# Fitting a nanobody to the loops and helix edge of a valyl-tRNA synthetase

A site that mixes hydrophobic side chains, charged groups and exposed backbone poses a chemical problem: a binder must cover the greasy parts without leaving polar atoms buried and unpartnered. Here that site belonged to a Bacteroidia valyl-tRNA synthetase, possibly a single domain of it, and the binder was a nanobody.

Target sequence: MIKHIVMFKLIDFPSAEEKLAKMQEIKERLEALKEKIDYLRAIRVDFNVNPVESWDLILTTELDSLEDVARYAAHPDHVAVSKEVIAAVKADRACVDYSF

Starting nanobody: QVQLVESGGGLVQAGGSLRLSCAASGYTDSIASSGWFRQAPGKEREGVAAMNNENGYTLYADSVKGRFTISRDKGKNTVYLQMDSLKPEDTATYYCAAILIRSGSPDGRHWGQGTQVTVSS

Predicted starting complex, target first:
Amino acid sequence: MIKHIVMFKLIDFPSAEEKLAKMQEIKERLEALKEKIDYLRAIRVDFNVNPVESWDLILTTELDSLEDVARYAAHPDHVAVSKEVIAAVKADRACVDYSF
Amino acid sequence: QVQLVESGGGLVQAGGSLRLSCAASGYTDSIASSGWFRQAPGKEREGVAAMNNENGYTLYADSVKGRFTISRDKGKNTVYLQMDSLKPEDTATYYCAAILIRSGSPDGRHWGQGTQVTVSS
């Protein structure tokens, strides 16, 4: 089984309130994929709480294989969230996939 | 390393316009986001405008929407803040900021030295 972990760093926002609202929207849209992608075993988004760290949020997903990670990445509903919500405000992305 | 230098500040009457520039030098291909912040004496620094440099997506503080415009000249590595219909409450030191891809900076931002904008009533 694969744990697929992605961190996002967002662009600057005029206020902390607007940034948090966007992060909550990202969380809701990504976690809703659980209902739409039947081979997606688990998904959650968590927010960084440590002000001295620069990464804003972490996406944790579980899939059966790296083939399913690729299927998930290309899935139309995932692509829609990525393009419609995340791409506009994403400054950086990091990813690690590990087996467990 | 990235260096950011602001210019274009000055004294202007209320209702007037200014255009601020932020010239970037060094490892500029790593700049993912550009932004403008401001700080009035005795106040905390606040965000004014931000841009995603890859796709041109922009964000503005409510207090400047419709009056200020952030833009970028990619060929000159320069970000602008066009400030129209200026008000005395816009008086502040204006700073440009950049977020870098794969930055080791604790807060992820690099700052310019600032430029003063004074709006007389």
């Amino acid at each position: 089984m694969i744990k697929h972990i992605v961190m996002f760093k967002l662009i600057d926002f005029p206020s902390a309130e607007e940034k948090l609202a966007k992060m909550q929207e990202i969380k809701e849209r990504l976690e809703a994929l659980k209902e739409k992608i039947d081979y997606l075993r688990a998904i959650r988004v968590d927010f960084n709480v440590n002000p001295v760290e620069s990464w804003d949020l972490i996406l944790t997903t579980e899939l059966d294989s790296l083939e399913d990670v690729a299927r998930y990445a290309a899935h139309p509903d995932h692509v829609a969230v990525s393009k419609e919500v995340i791409a506009a405000v994403k400054a950086d992305r990091a990813c690690v996939d590990y087996s467990f | 390393q990235v260096q950011l230098v602001e210019s274009g500040g000055g004294l202007v009457q209320a209702g007037g316009s200014l255009r601020l520039s932020c010239a970037a030098s060094g490892y500029t291909d790593s700049i993912a986001s550009s932004g403008w912040f401001r700080q009035a004496p005795g106040k905390e620094r606040e965000g004014v405008a931000a841009m995603n440099n890859e796709n041109g997506y922009t964000l503005y503080a409510d207090s400047v929407k419709g009056r200020f415009t952030i833009s970028r000249d990619k060929g000159k590595n320069t970000v602008y803040l066009q400030m129209d219909s200026l008000k005395p409450e816009d008086t502040a030191t204006y700073y440009c900021a950049a977020i870098l891809i794969r930055s080791g900076s604790p807060d992820g931002r690099h700052w310019g030295q600032g430029t003063q904008v004074t709006v007389s009533s």

Every structure and effect on binding described here was predicted by computation, not measured. Each candidate was made from and compared with the best design so far, called the reference. Numbering runs sequentially along each chain, without an antibody scheme.

## Asn52→Lys

Asn52, in the nanobody's CDR2, lay against target Ile11 and hydrogen-bonded to the backbone of Ala87, Ala88 and Lys90. The replacement was predicted to weaken binding greatly, and no reliable pose emerged. Lysine probably could not reproduce the short amide's fit to that backbone.

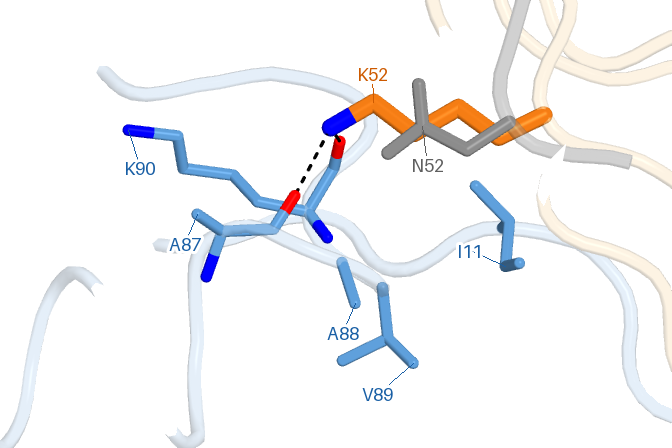
Asn52→Lys near Ile11, Ala87, Ala88 and Lys90, with the old side chain gray, the new one orange and target residues blue. These views use one predicted model apiece and draw its polar contacts as dashes; some don't hold up in repeat predictions, and the text doesn't count them.

## Tyr57→Val

The ring of Tyr57, also in CDR2, rested on the target's helical Ala88 and Val89. With valine, predicted affinity decreased sharply. The binding mode became uncertain, perhaps because valine was too short to cover this hydrophobic patch.

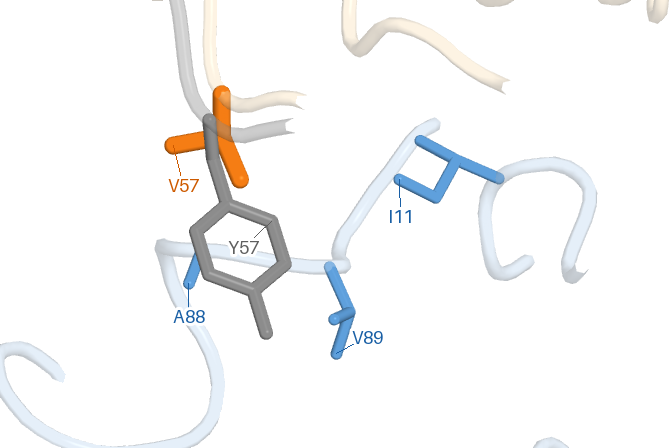
Tyr57→Val beside target Ile11, Ala88 and Val89.

## Tyr57→Phe and Ser105→Gly

The same tyrosine was replaced along with CDR3's Ser105, which only grazed target Ser54. This candidate was a better predicted binder and became the reference. Phe57 kept the ring's contacts and added Ile11, while Gly105 made a backbone hydrogen bond to Glu53. Target Lys9 also gained packing from Ile99 and backbone hydrogen bonds from Leu100 and Ser103. A less polar ring or a more flexible loop could each have helped.

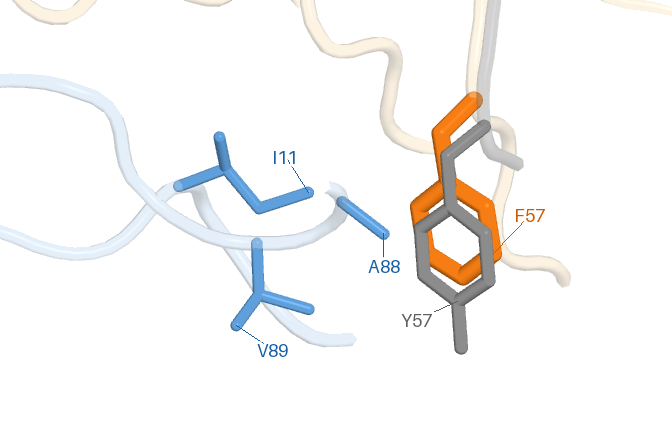
Tyr57→Phe with target Ile11, Ala88 and Val89.

## Ser33→Leu

Ser33 in CDR1 sat against target Ile11. Leucine made a much poorer predicted binder, with no dependable pose. Despite the hydrophobic neighbor, there was probably too little room for it.

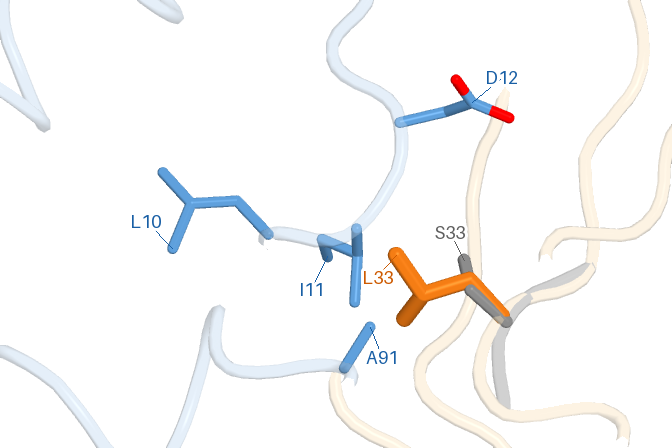
Ser33→Leu, overlaid on the reference pose, near target Ile11 and Asp12.

## Leu59→Phe

CDR2's Leu59 touched target Ile11, Phe13 and Pro14. Predicted affinity decreased steeply with phenylalanine, and the complex could not be modelled with confidence. A rigid ring may have fitted this loop less well than branched leucine.

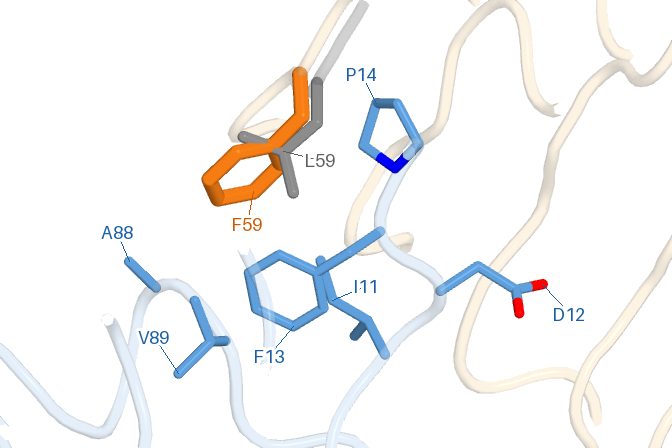
Leu59→Phe beside target Ile11, Phe13 and Pro14.

## Leu59→Arg and Arg109→His

This candidate changed the same leucine and CDR3's Arg109, which formed a salt bridge with target Asp12. The pair was predicted to weaken binding severely and left no convincing pose. Putting charge on a hydrophobic patch and removing Asp12's charged partner were both plausible causes.

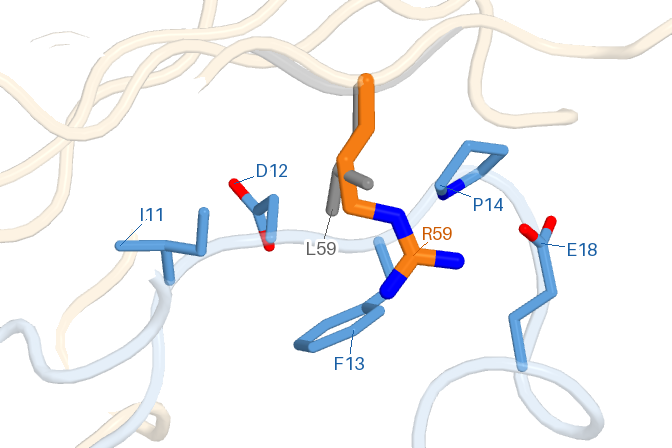
Leu59→Arg, overlaid on the reference pose, near target Ile11, Phe13 and Pro14.

## Ile101→Lys

Ile101 in CDR3 leaned on target Asp92. Predicted affinity increased with lysine, which was carried forward. Lys101 still packed against Asp92 without a modelled salt bridge, so the contacts did not explain the gain, though a positive charge may have suited the acidic neighbor.

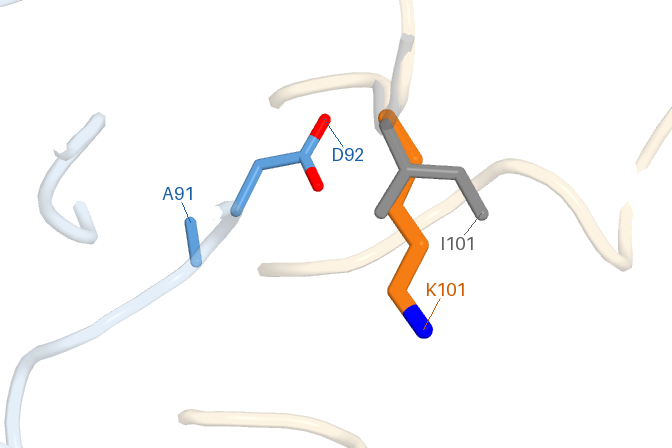
Ile101→Lys next to target Ala91 and Asp92.

## Lys101→Pro and Pro106→Gly

In CDR3, Lys101 contacted target Asp92 and Pro106 contacted Val52. Replacing both gave a poorer predicted binder. Each new residue only brushed the target, and Leu100 lost its backbone hydrogen bond to Lys9, although Arg109 gained packing on Asp12. Moving the proline may have reshaped the loop.

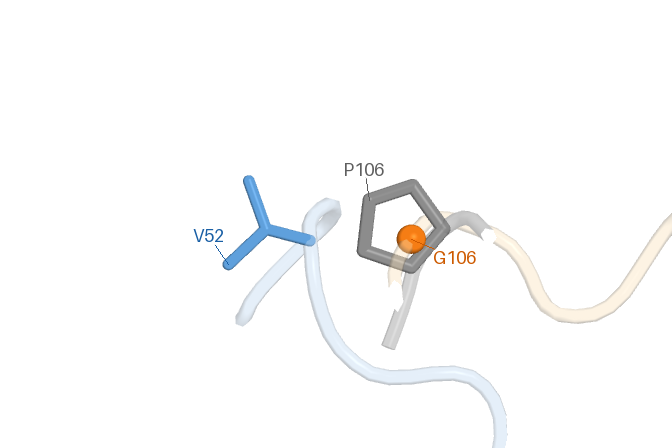
Pro106→Gly near target Val52.

## Phe57→Ile and Ser103→Gly

Phe57 covered target Ile11, Ala88 and Val89, while CDR3's Ser103 made backbone hydrogen bonds with Lys9 and Ser54. Predicted affinity decreased markedly. Ile57 reached only Ala88, and Gly103 scarcely met Lys9. Arg109 gained packing on Asp12, but the Arg102 bond to Asp92 and the Pro106 contact with Val52 disappeared. The shrunken coverage echoed the valine result, though a loosened CDR3 could also have contributed.

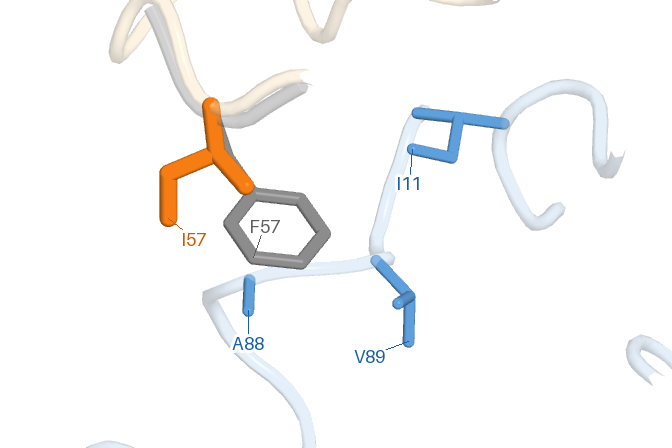
Phe57→Ile beside target Ile11, Ala88 and Val89.

## Ser33→Arg and Asn52→Leu

Both original residues touched target Ile11, and Asn52 also bonded to the backbone of Ala88 and Lys90. The result was a far poorer predicted binder with no trustworthy pose. Arginine may have crowded the site, and leucine's side chain could not make hydrogen bonds.

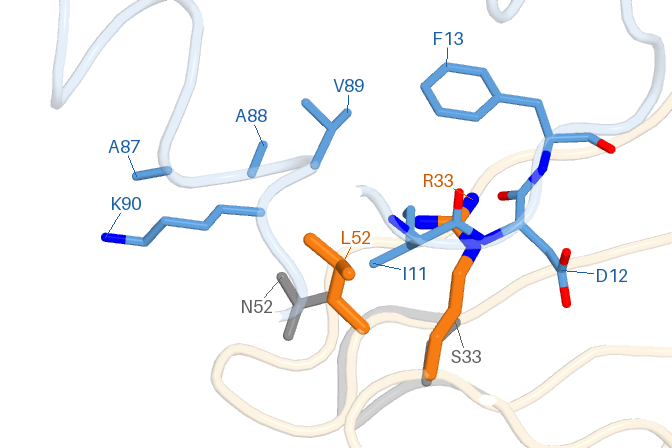
Ser33→Arg and Asn52→Leu, overlaid on the reference pose, near target Ile11, Ala88 and Lys90.

## Leu59→Phe and Pro106→Leu

Leu59 now lay on target Phe13 and Pro14, and Pro106 on Val52. Together these replacements were predicted to weaken binding greatly, leaving the pose unresolved. Phe59 had done that alone, so little could be learned about Leu106.

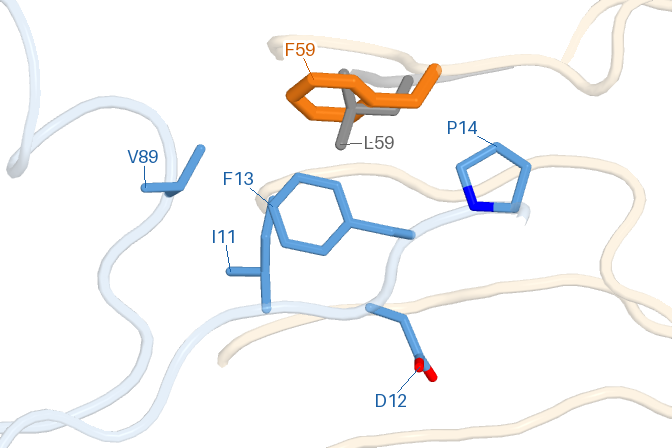
Leu59→Phe with target Ile11, Phe13 and Pro14.

## Asp107→Ser

Asp107 in CDR3 had no consistent target contact. Predicted affinity was essentially unchanged, and the reference stayed. Ser107 skimmed Val52 while Ser103 lost its backbone bond to Ser54, suggesting a peripheral position.

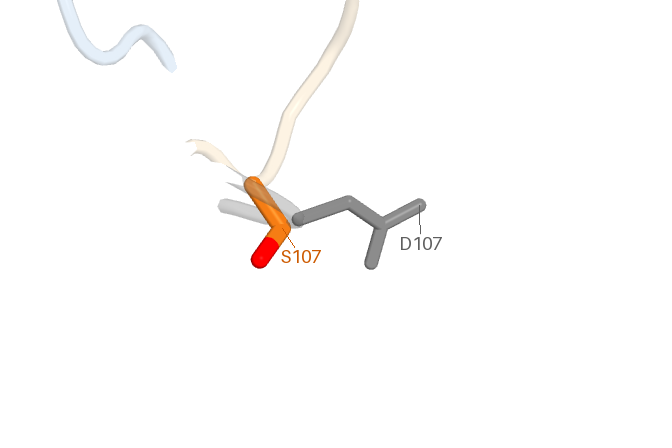
Asp107→Ser, with no target residue close enough to draw.

## Ser103→Val and Gly104→Ser

Ser103 bonded through its backbone to target Lys9 and Ser54, while Gly104 lightly touched Glu53, Ser54 and Trp55. This pair was predicted to strengthen binding, and both replacements were kept. Val103 preserved the backbone bonds and Ser104 added a hydrogen bond to Trp55, although Pro106 lost its packing on Val52. The new bond or a stiffer loop might have explained the gain, but neither replacement was tested alone.

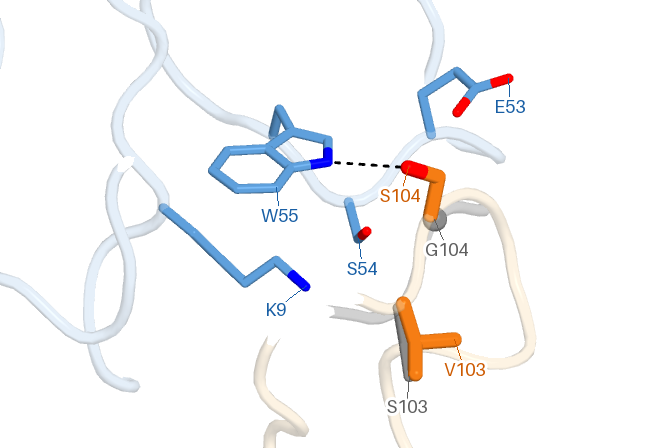
Ser103→Val and Gly104→Ser near target Lys9, Ser54 and Trp55.

## Ala32→Tyr and Phe57→Glu

CDR1's Ala32 touched target Ala91, and Phe57 covered Ile11, Ala88 and Val89. Predicted affinity decreased drastically, and no credible pose remained. Either tyrosine's bulk or a carboxylate on the hydrophobic patch could have been responsible.

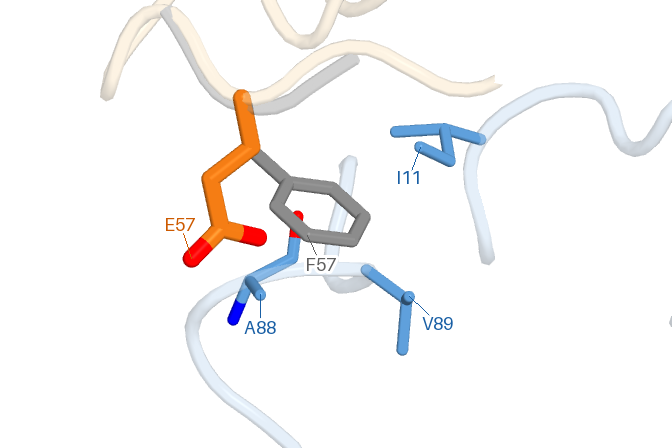
Phe57→Glu, overlaid on the reference pose, beside target Ile11, Ala88 and Val89.

## Asn55→Gln

Asn55 in CDR2 hydrogen-bonded to the backbone of target Ala87. Glutamine made a poorer predicted binder. It merely packed against Ala87, whose backbone bonded to Asn52 instead. The extra methylene probably carried the amide out of position.

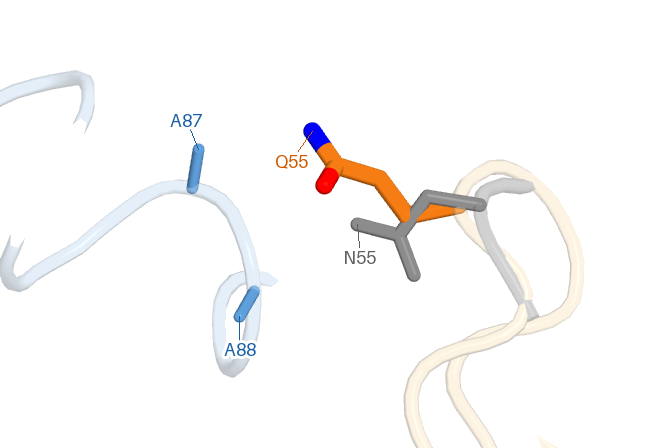
Asn55→Gln near target Ala87 and Ala88.

## Ala50→Arg and Lys101→Arg

Ala50 in CDR2 sat against target Asp12, and Lys101 against Asp92. The two arginines were predicted to weaken binding greatly, and the model settled on no reliable pose. Despite the complementary charges, crowding at position 50 seemed likely, though Arg101 could not be cleared of blame.

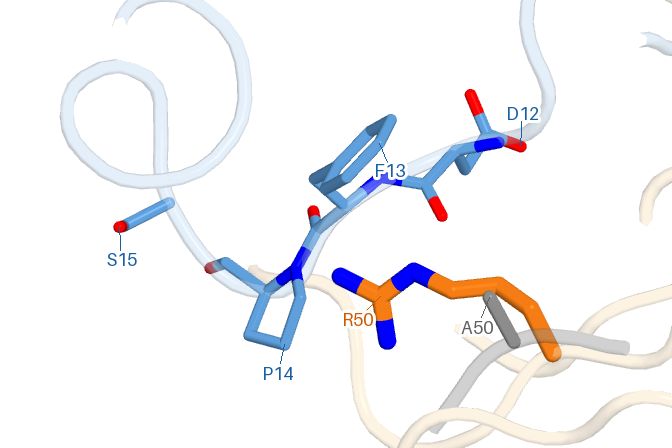
Ala50→Arg near target Asp12, Phe13 and Pro14.

## Ala32→Tyr

This candidate changed only the alanine that touched target Ala91. It was a much poorer predicted binder, with no secure pose. The ring probably lacked room, and this replacement alone could have accounted for the earlier result with Glu57.

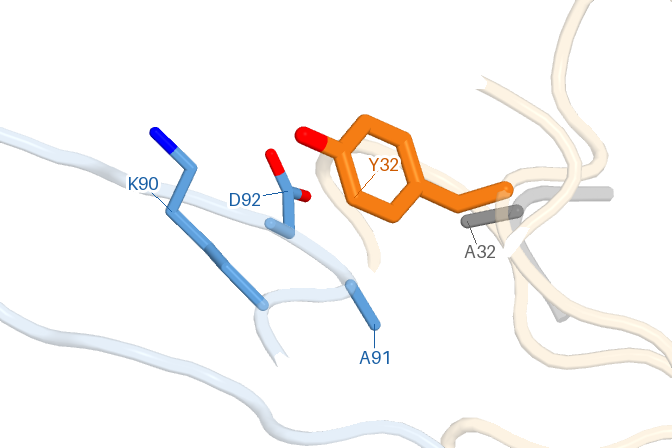
Ala32→Tyr beside target Lys90, Ala91 and Asp92.

## Gly108→Ser

Gly108 in CDR3 made only glancing contact with target Lys9 and Ser54. With serine, predicted affinity increased, and the candidate became the reference. Ser108 hydrogen-bonded to Lys9, Ser33 gained a bond to the Asp12 backbone, and Pro106 regained Val52. These gains apparently outweighed the loss of backbone bonds from Val103 to Ser54 and from Gly105 to Glu53.

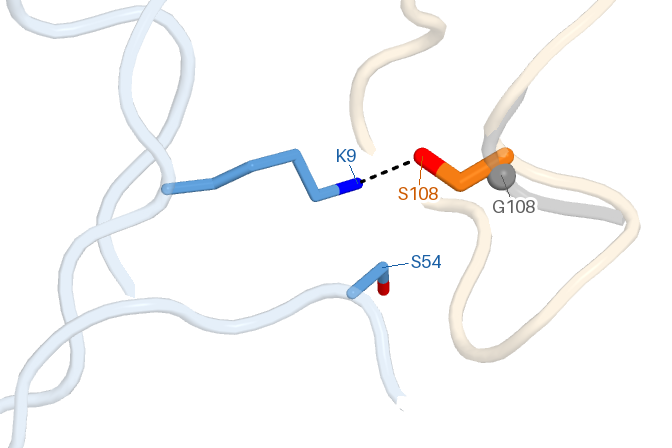
Gly108→Ser near target Lys9 and Ser54.

## The resulting design

The best design carried Tyr57→Phe, Ile101→Lys, Ser103→Val, Gly104→Ser, Ser105→Gly and Gly108→Ser. It was a far better predicted binder than the start, with a confidently modelled interface.

Final nanobody: QVQLVESGGGLVQAGGSLRLSCAASGYTDSIASSGWFRQAPGKEREGVAAMNNENGFTLYADSVKGRFTISRDKGKNTVYLQMDSLKPEDTATYYCAAILKRVSGPDSRHWGQGTQVTVSS

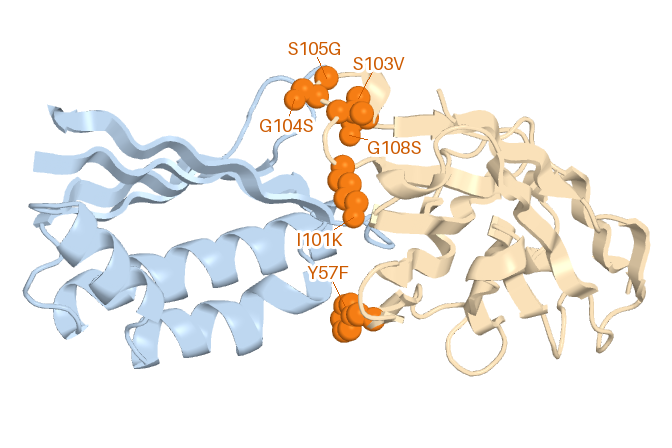
The final complex, with the target pale blue, the nanobody pale orange and side chains that differ from the start as orange spheres.

## What this target wanted from a binder

The predictions favored preserving a close fit around target Ile11 and Asp12, with small nanobody residues at 32, 33 and probably 50, and Arg109 retained as Asp12's partner. They favored an aromatic ring at 57 over Ile11, Ala88 and Val89, and leucine at 59 against Phe13 and Pro14. Asparagines at 52 and 55 suited the target backbone at Ala87, Ala88 and Lys90.

CDR3 offered the room for improvement. The predictions favored lysine at 101 beside Asp92, serine at 108 for Lys9, and the Val103–Ser104 pair, which bonded to Lys9 and Trp55. They argued against bulk at the small positions, longer side chains at 52 or 55, a smaller side chain at 57, phenylalanine at 59, and changes that cost CDR3 its backbone bonds to Lys9 and Asp92.